# Antibody Fv variants against cytidine deaminase

Target, cytidine deaminase: MKDQLIQEAIEARKQAYVPYSGFQVGAAVLTGGKVYRGCNVENASYGLTNCAERTAIFKAVSEGEGGHKLEAIAIVADTEGPVSPCGACRQVIAEFSDRNTKIYLTNLHGNTEEWTIDRLLPGAFQADDMEKK

Starting Fv: VH: EVQLVQSGAEVKKPGESLKISCKGSGYDYIYIIDGWVRQMPGKGLEWMGDILFDRLITTYSEKFKVQVTISADKSISTAYLQWSSLKASDTAMYYCARRVVGEDDKENNVYTYWGQGTLVTVSS VL: DIVMTQTPLSLSVTPGQPASISCRSSQSLVGHYGIIMLHWYLQKPGQSPQLLIYKVSNRASGVPDRFSGSGSGTDFTLKISRVEAEDVGVYYCSQGFEGLTTFGQGTKVEIK

All structures and binding outcomes here are computed predictions, and none comes from an experiment.

## Heavy-chain loops and light-chain CDR-L3

The first change is heavy-chain I57G (numbering runs sequentially along each chain). Ile57, in CDR-H2, only grazes target Tyr17, Tyr20 and Ala44. With I57G in place, predicted binding falls, so the start remains the running best. No reliable bound structure emerges, and such faint contacts explain little, though glycine may loosen the loop.

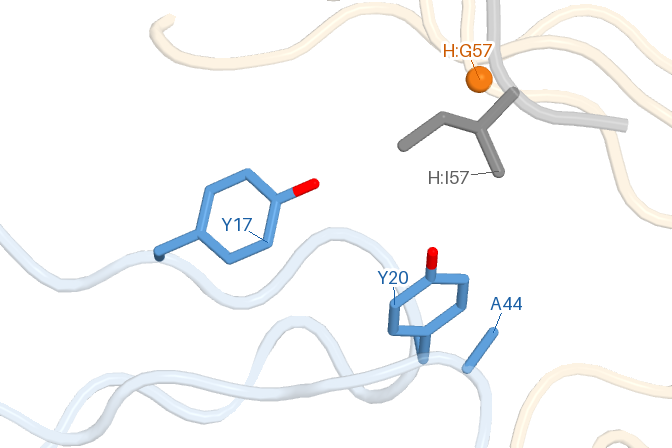
Heavy-chain I57G, with the old side chain in gray, the new residue in orange, and target Tyr17, Tyr20 and Ala44 in blue. These views use one predicted model apiece and draw its polar contacts as dashes; only those that persist from model to model count as bonds in the text.

Light-chain E98I replaces a CDR-L3 glutamate that rests against target Tyr46. It may render the binder less potent than the running best, according to the prediction. The isoleucine cannot be placed with confidence, but its branched, nonpolar side chain may fit the tyrosine less well.

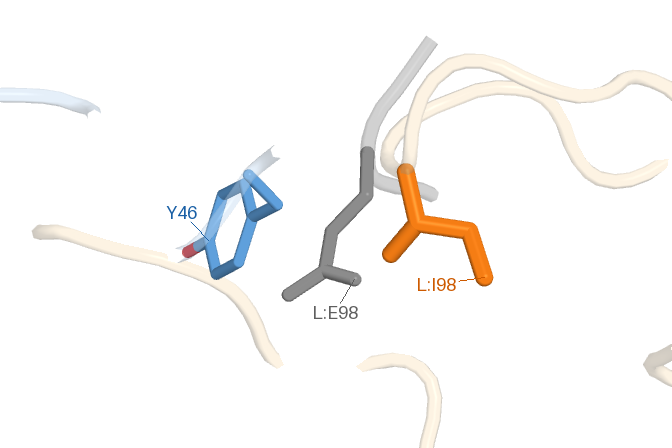
Light-chain E98I beside target Tyr46.

The next variant pairs heavy-chain Y31R and R99K. Tyr31, in CDR-H1, lies against target Tyr17, Val18 and Pro19, while Arg99, in CDR-H3, hydrogen-bonds to that proline's backbone. If we introduce both, what we expect to see is looser binding. The new geometry is uncertain. Losing the ring or shortening the hydrogen-bond donor could each hurt, and this variant cannot separate them.

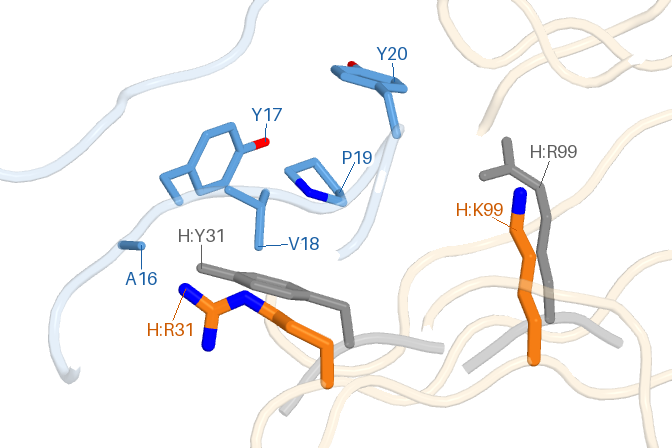
Heavy-chain Y31R and R99K with target Ala16 through Tyr20.

Light-chain E98Q swaps the glutamate beside target Tyr46 for its neutral amide. If this change were made, modelled binding would probably be compromised. There is no dependable pose to inspect. Since glutamine is nearly the same size, the carboxylate itself may matter, although no salt bridge to the target is seen.

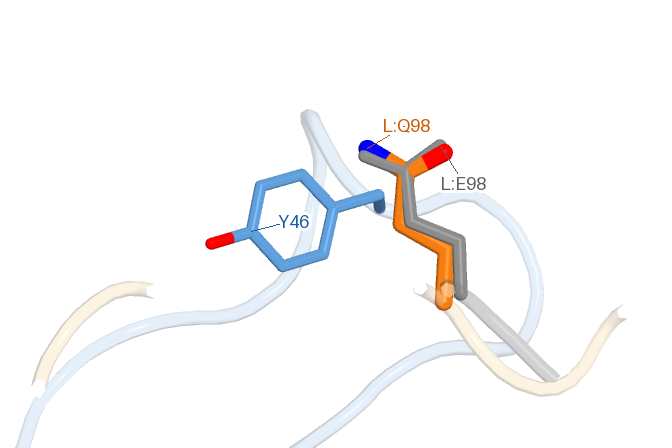
Light-chain E98Q beside target Tyr46.

Heavy-chain R55W puts tryptophan in CDR-H2, where arginine leans on target Tyr17. With R55W applied, binding is predicted to be reduced. Where the indole settles is unresolved, but a rigid, bulky ring plausibly adapts to this surface less readily than a flexible arginine.

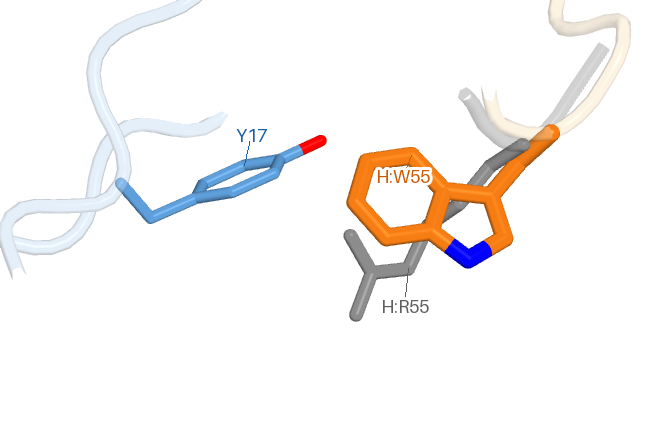
Heavy-chain R55W beside target Tyr17.

Heavy-chain N109L alters a CDR-H3 asparagine that hydrogen-bonds to the backbone of target Tyr20 and touches Ser21 and Gly22. Basically, N109L pushes predicted binding downward. No trustworthy complex results. Leucine may press nonpolar bulk against backbone groups that prefer water or a polar partner.

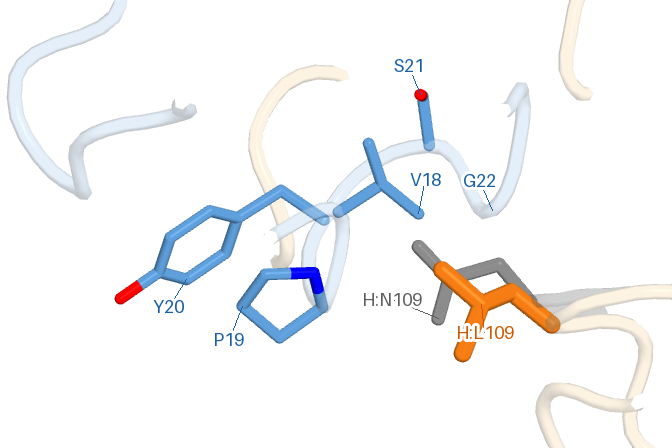
Heavy-chain N109L with target Val18 through Gly22.

Light-chain E98L offers target Tyr46 a leucine in place of the neighboring glutamate. With E98L in place, computed binding drops, and the start is still the running best. The new contacts cannot be read reliably. Isoleucine, glutamine and leucine all remove the negative charge, which is the simplest guess at their shared cost.

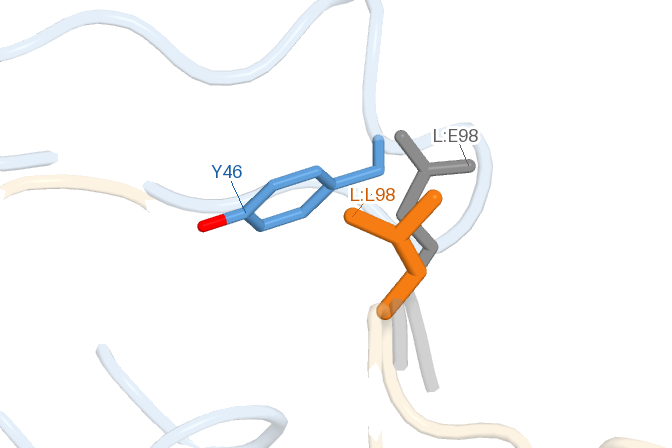
Light-chain E98L beside target Tyr46.

## CDR-H3 and CDR-L3

Heavy-chain E103Y and light-chain G99Y come together. Glu103, in CDR-H3, just brushes target Arg13 and Gln24, and Gly99, in CDR-L3, hardly reaches target Tyr20. The pair is predicted to render the binder more potent, and this variant becomes the running best, with both changes carried forward.

Light-chain Tyr99 sits against target Tyr20, Ala44 and Tyr46 and hydrogen-bonds to Thr49, whereas heavy-chain Tyr103 finds no lasting partner on the target. Elsewhere, heavy-chain Ile33 now meets target Tyr20, heavy-chain Val101 meets target Pro19, and light-chain His32 gains a backbone hydrogen bond with target Tyr46. Heavy-chain Arg99 loses its bond to the target Pro19 backbone. The contacts suggest that light-chain Tyr99 fills space glycine leaves empty, but neither change is tested alone, so the gain belongs to the pair.

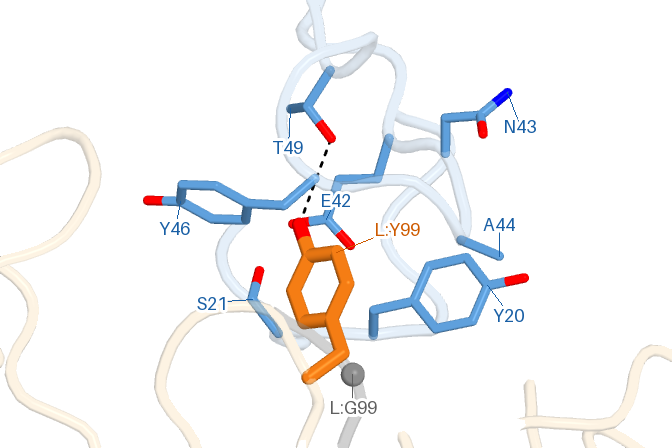
Light-chain G99Y with target Tyr20, Ser21, Glu42, Asn43, Ala44, Tyr46 and Thr49.

## The target loop around Pro19

Heavy-chain Y31M and N108T are next. Tyr31 covers target Tyr17, Val18 and Pro19, while Asn108, in CDR-H3, only skims target Ser21 and Gly22 in the running best. If we introduce the two, what we see in the prediction is much looser binding. No clear pose is available, and this variant alone cannot divide the blame.

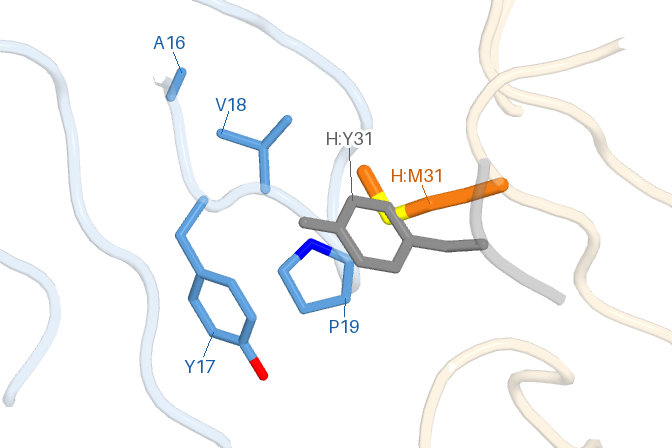
Heavy-chain Y31M with target Ala16, Tyr17, Val18 and Pro19.

Heavy-chain Y31I trades the ring lying on target Tyr17, Val18 and Pro19 for a branched aliphatic group. If it were made, predicted binding would probably be severely compromised. The bound arrangement is unclear, but hydrophobicity alone seems insufficient, perhaps because isoleucine lacks a broad, flat face to lay along the loop.

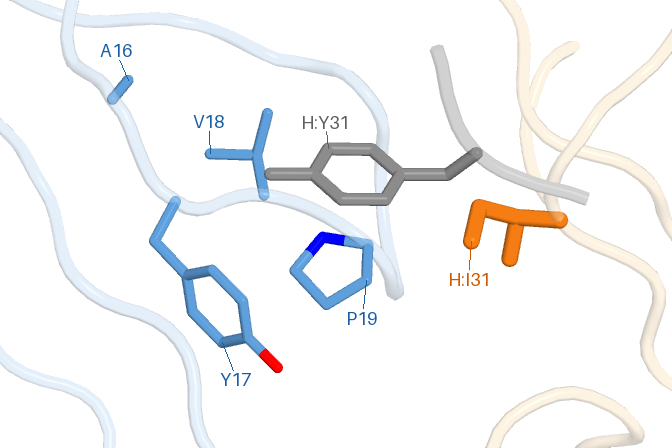
Heavy-chain Y31I with target Ala16, Tyr17, Val18 and Pro19.

Heavy-chain Y31M by itself puts a flexible thioether where the tyrosine meets that same target stretch. With Y31M applied, binding is expected to be reduced. The methionine's contacts remain unsettled, and the missing ring is again a likely cause. The loss is smaller than with heavy-chain N108T included, suggesting that threonine adds a cost, at least alongside Met31.

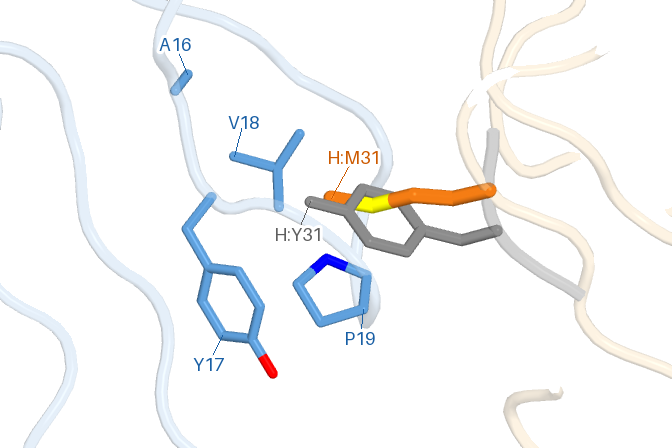
Heavy-chain Y31M near target Ala16 through Pro19.

Heavy-chain V101E changes a CDR-H3 valine nestled against target Pro19 and Gly22. Basically, V101E pushes computed binding sharply downward. With no credible structure, the reason is an inference: a carboxylate here would have to shed water, and neither proline nor glycine offers a charge in return.

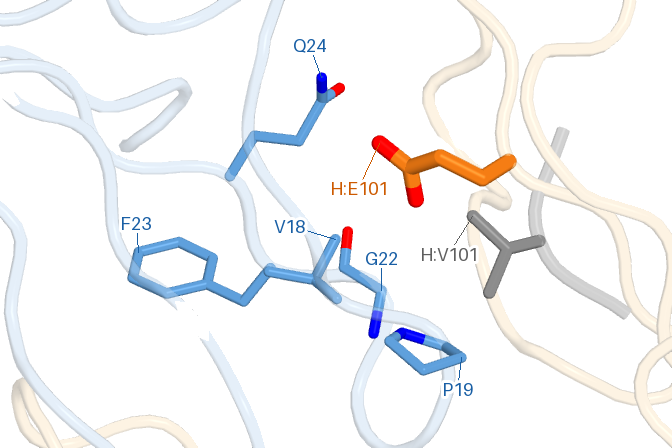
Heavy-chain V101E with target Val18, Pro19, Gly22, Phe23 and Gln24.

Heavy-chain Y31G removes the side chain spanning target Tyr17, Val18 and Pro19 altogether. With Y31G in place, predicted binding falls, leaving the running best unchanged. This pose is also uncertain. Lost aromatic packing fits every replacement here, and isoleucine's larger penalty hints that an awkward shape can cost more than a gap.

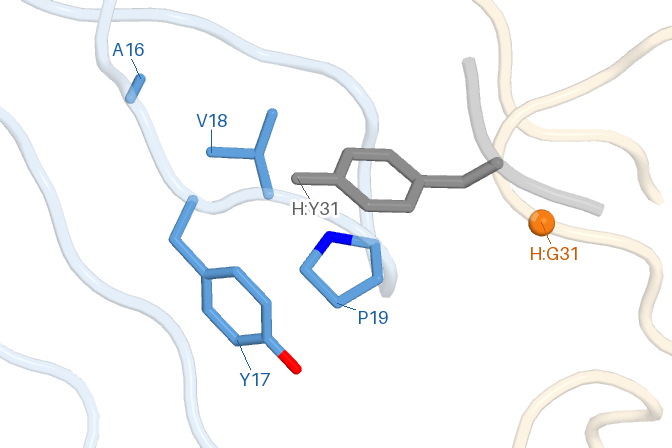
Heavy-chain Y31G with target Ala16, Tyr17, Val18 and Pro19.

## The target stretch from Tyr20 to Phe23

Light-chain I35L moves the branch point of a CDR-L1 side chain touching target Phe23. In the model, I35L renders the binder more potent than the running best, and it is carried forward. Leu35 still touches target Phe23, while light-chain Tyr99 loses its contact with target Ala44. These contacts do not explain the gain, though leucine may sit more comfortably in its own loop.

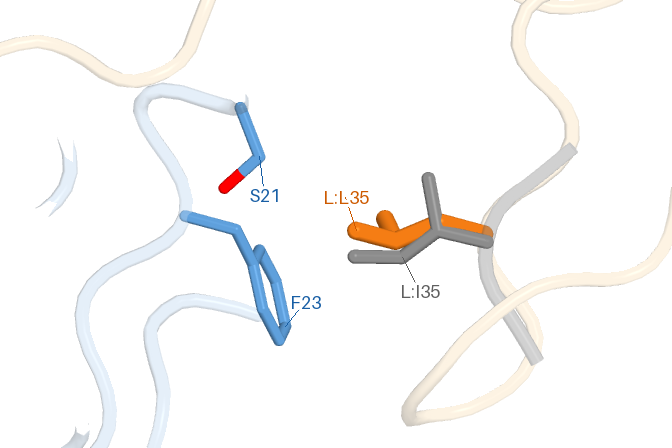
Light-chain I35L with target Ser21 and Phe23.

Heavy-chain N109G removes an asparagine that, in the running best, hydrogen-bonds to the backbone of target Pro19 and Tyr20 and rests on Tyr20 and Ser21. If we introduce N109G, what we expect to see is tighter binding, and this variant becomes the running best.

Gly109 makes only glancing contact with target Tyr20 and Ser21. However, heavy-chain Asn108 settles onto target Gly22, and light-chain Tyr99 gains packing and a hydrogen bond with target Glu42. Light-chain Leu35 loses its packing against target Phe23. Since leucine at heavy-chain position 109 hurts on the starting background, small size or backbone freedom may matter more here than hydrogen bonding.

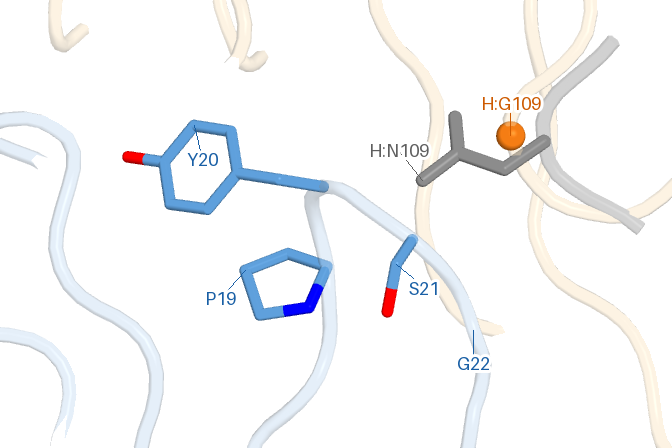
Heavy-chain N109G with target Pro19, Tyr20, Ser21 and Gly22.

## The whole interface

The overall best design carries heavy-chain E103Y and N109G with light-chain I35L and G99Y. Its predicted binding is far better than the start's, and its interface is modelled with confidence.

Its sequence is: VH: EVQLVQSGAEVKKPGESLKISCKGSGYDYIYIIDGWVRQMPGKGLEWMGDILFDRLITTYSEKFKVQVTISADKSISTAYLQWSSLKASDTAMYYCARRVVGYDDKENGVYTYWGQGTLVTVSS VL: DIVMTQTPLSLSVTPGQPASISCRSSQSLVGHYGLIMLHWYLQKPGQSPQLLIYKVSNRASGVPDRFSGSGSGTDFTLKISRVEAEDVGVYYCSQGFEYLTTFGQGTKVEIK

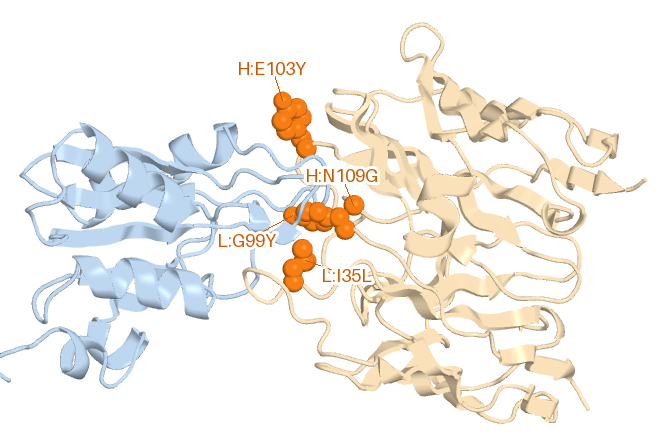
The final complex, with the target in pale blue, the binder in pale orange and side chains that differ from the start as orange spheres.

Along the target loop from Tyr17 to Gly22, the predictions favor an aromatic ring at heavy-chain 31, a compact nonpolar valine at heavy-chain 101 and glycine at heavy-chain 109. They also favor keeping heavy-chain Arg55, which ends up hydrogen-bonded to target Tyr17. Heavy-chain Ile33, Leu52, Arg99 and Asn108 complete this surface, with Arg99 now bonding to the target Tyr20 backbone.

Around target Tyr46, they favor light-chain Glu98 and, as part of a paired change, light-chain Tyr99, which offers both ring packing and hydrogen bonds to target Glu42 and Thr49. Leucine is preferred to isoleucine at light-chain 35. Light-chain His32 engages target Tyr46 and Thr49, and light-chain Tyr33 sits among target Phe23, Val25, Cys51, Val83 and Pro85 while bonding to Glu53 and the Ala52 backbone. Both look central, although no variant tests them.

The predictions argue against removing the heavy-chain Tyr31 ring, neutralizing light-chain Glu98, or giving the heavy chain glutamate at 101, tryptophan at 55 or leucine at 109.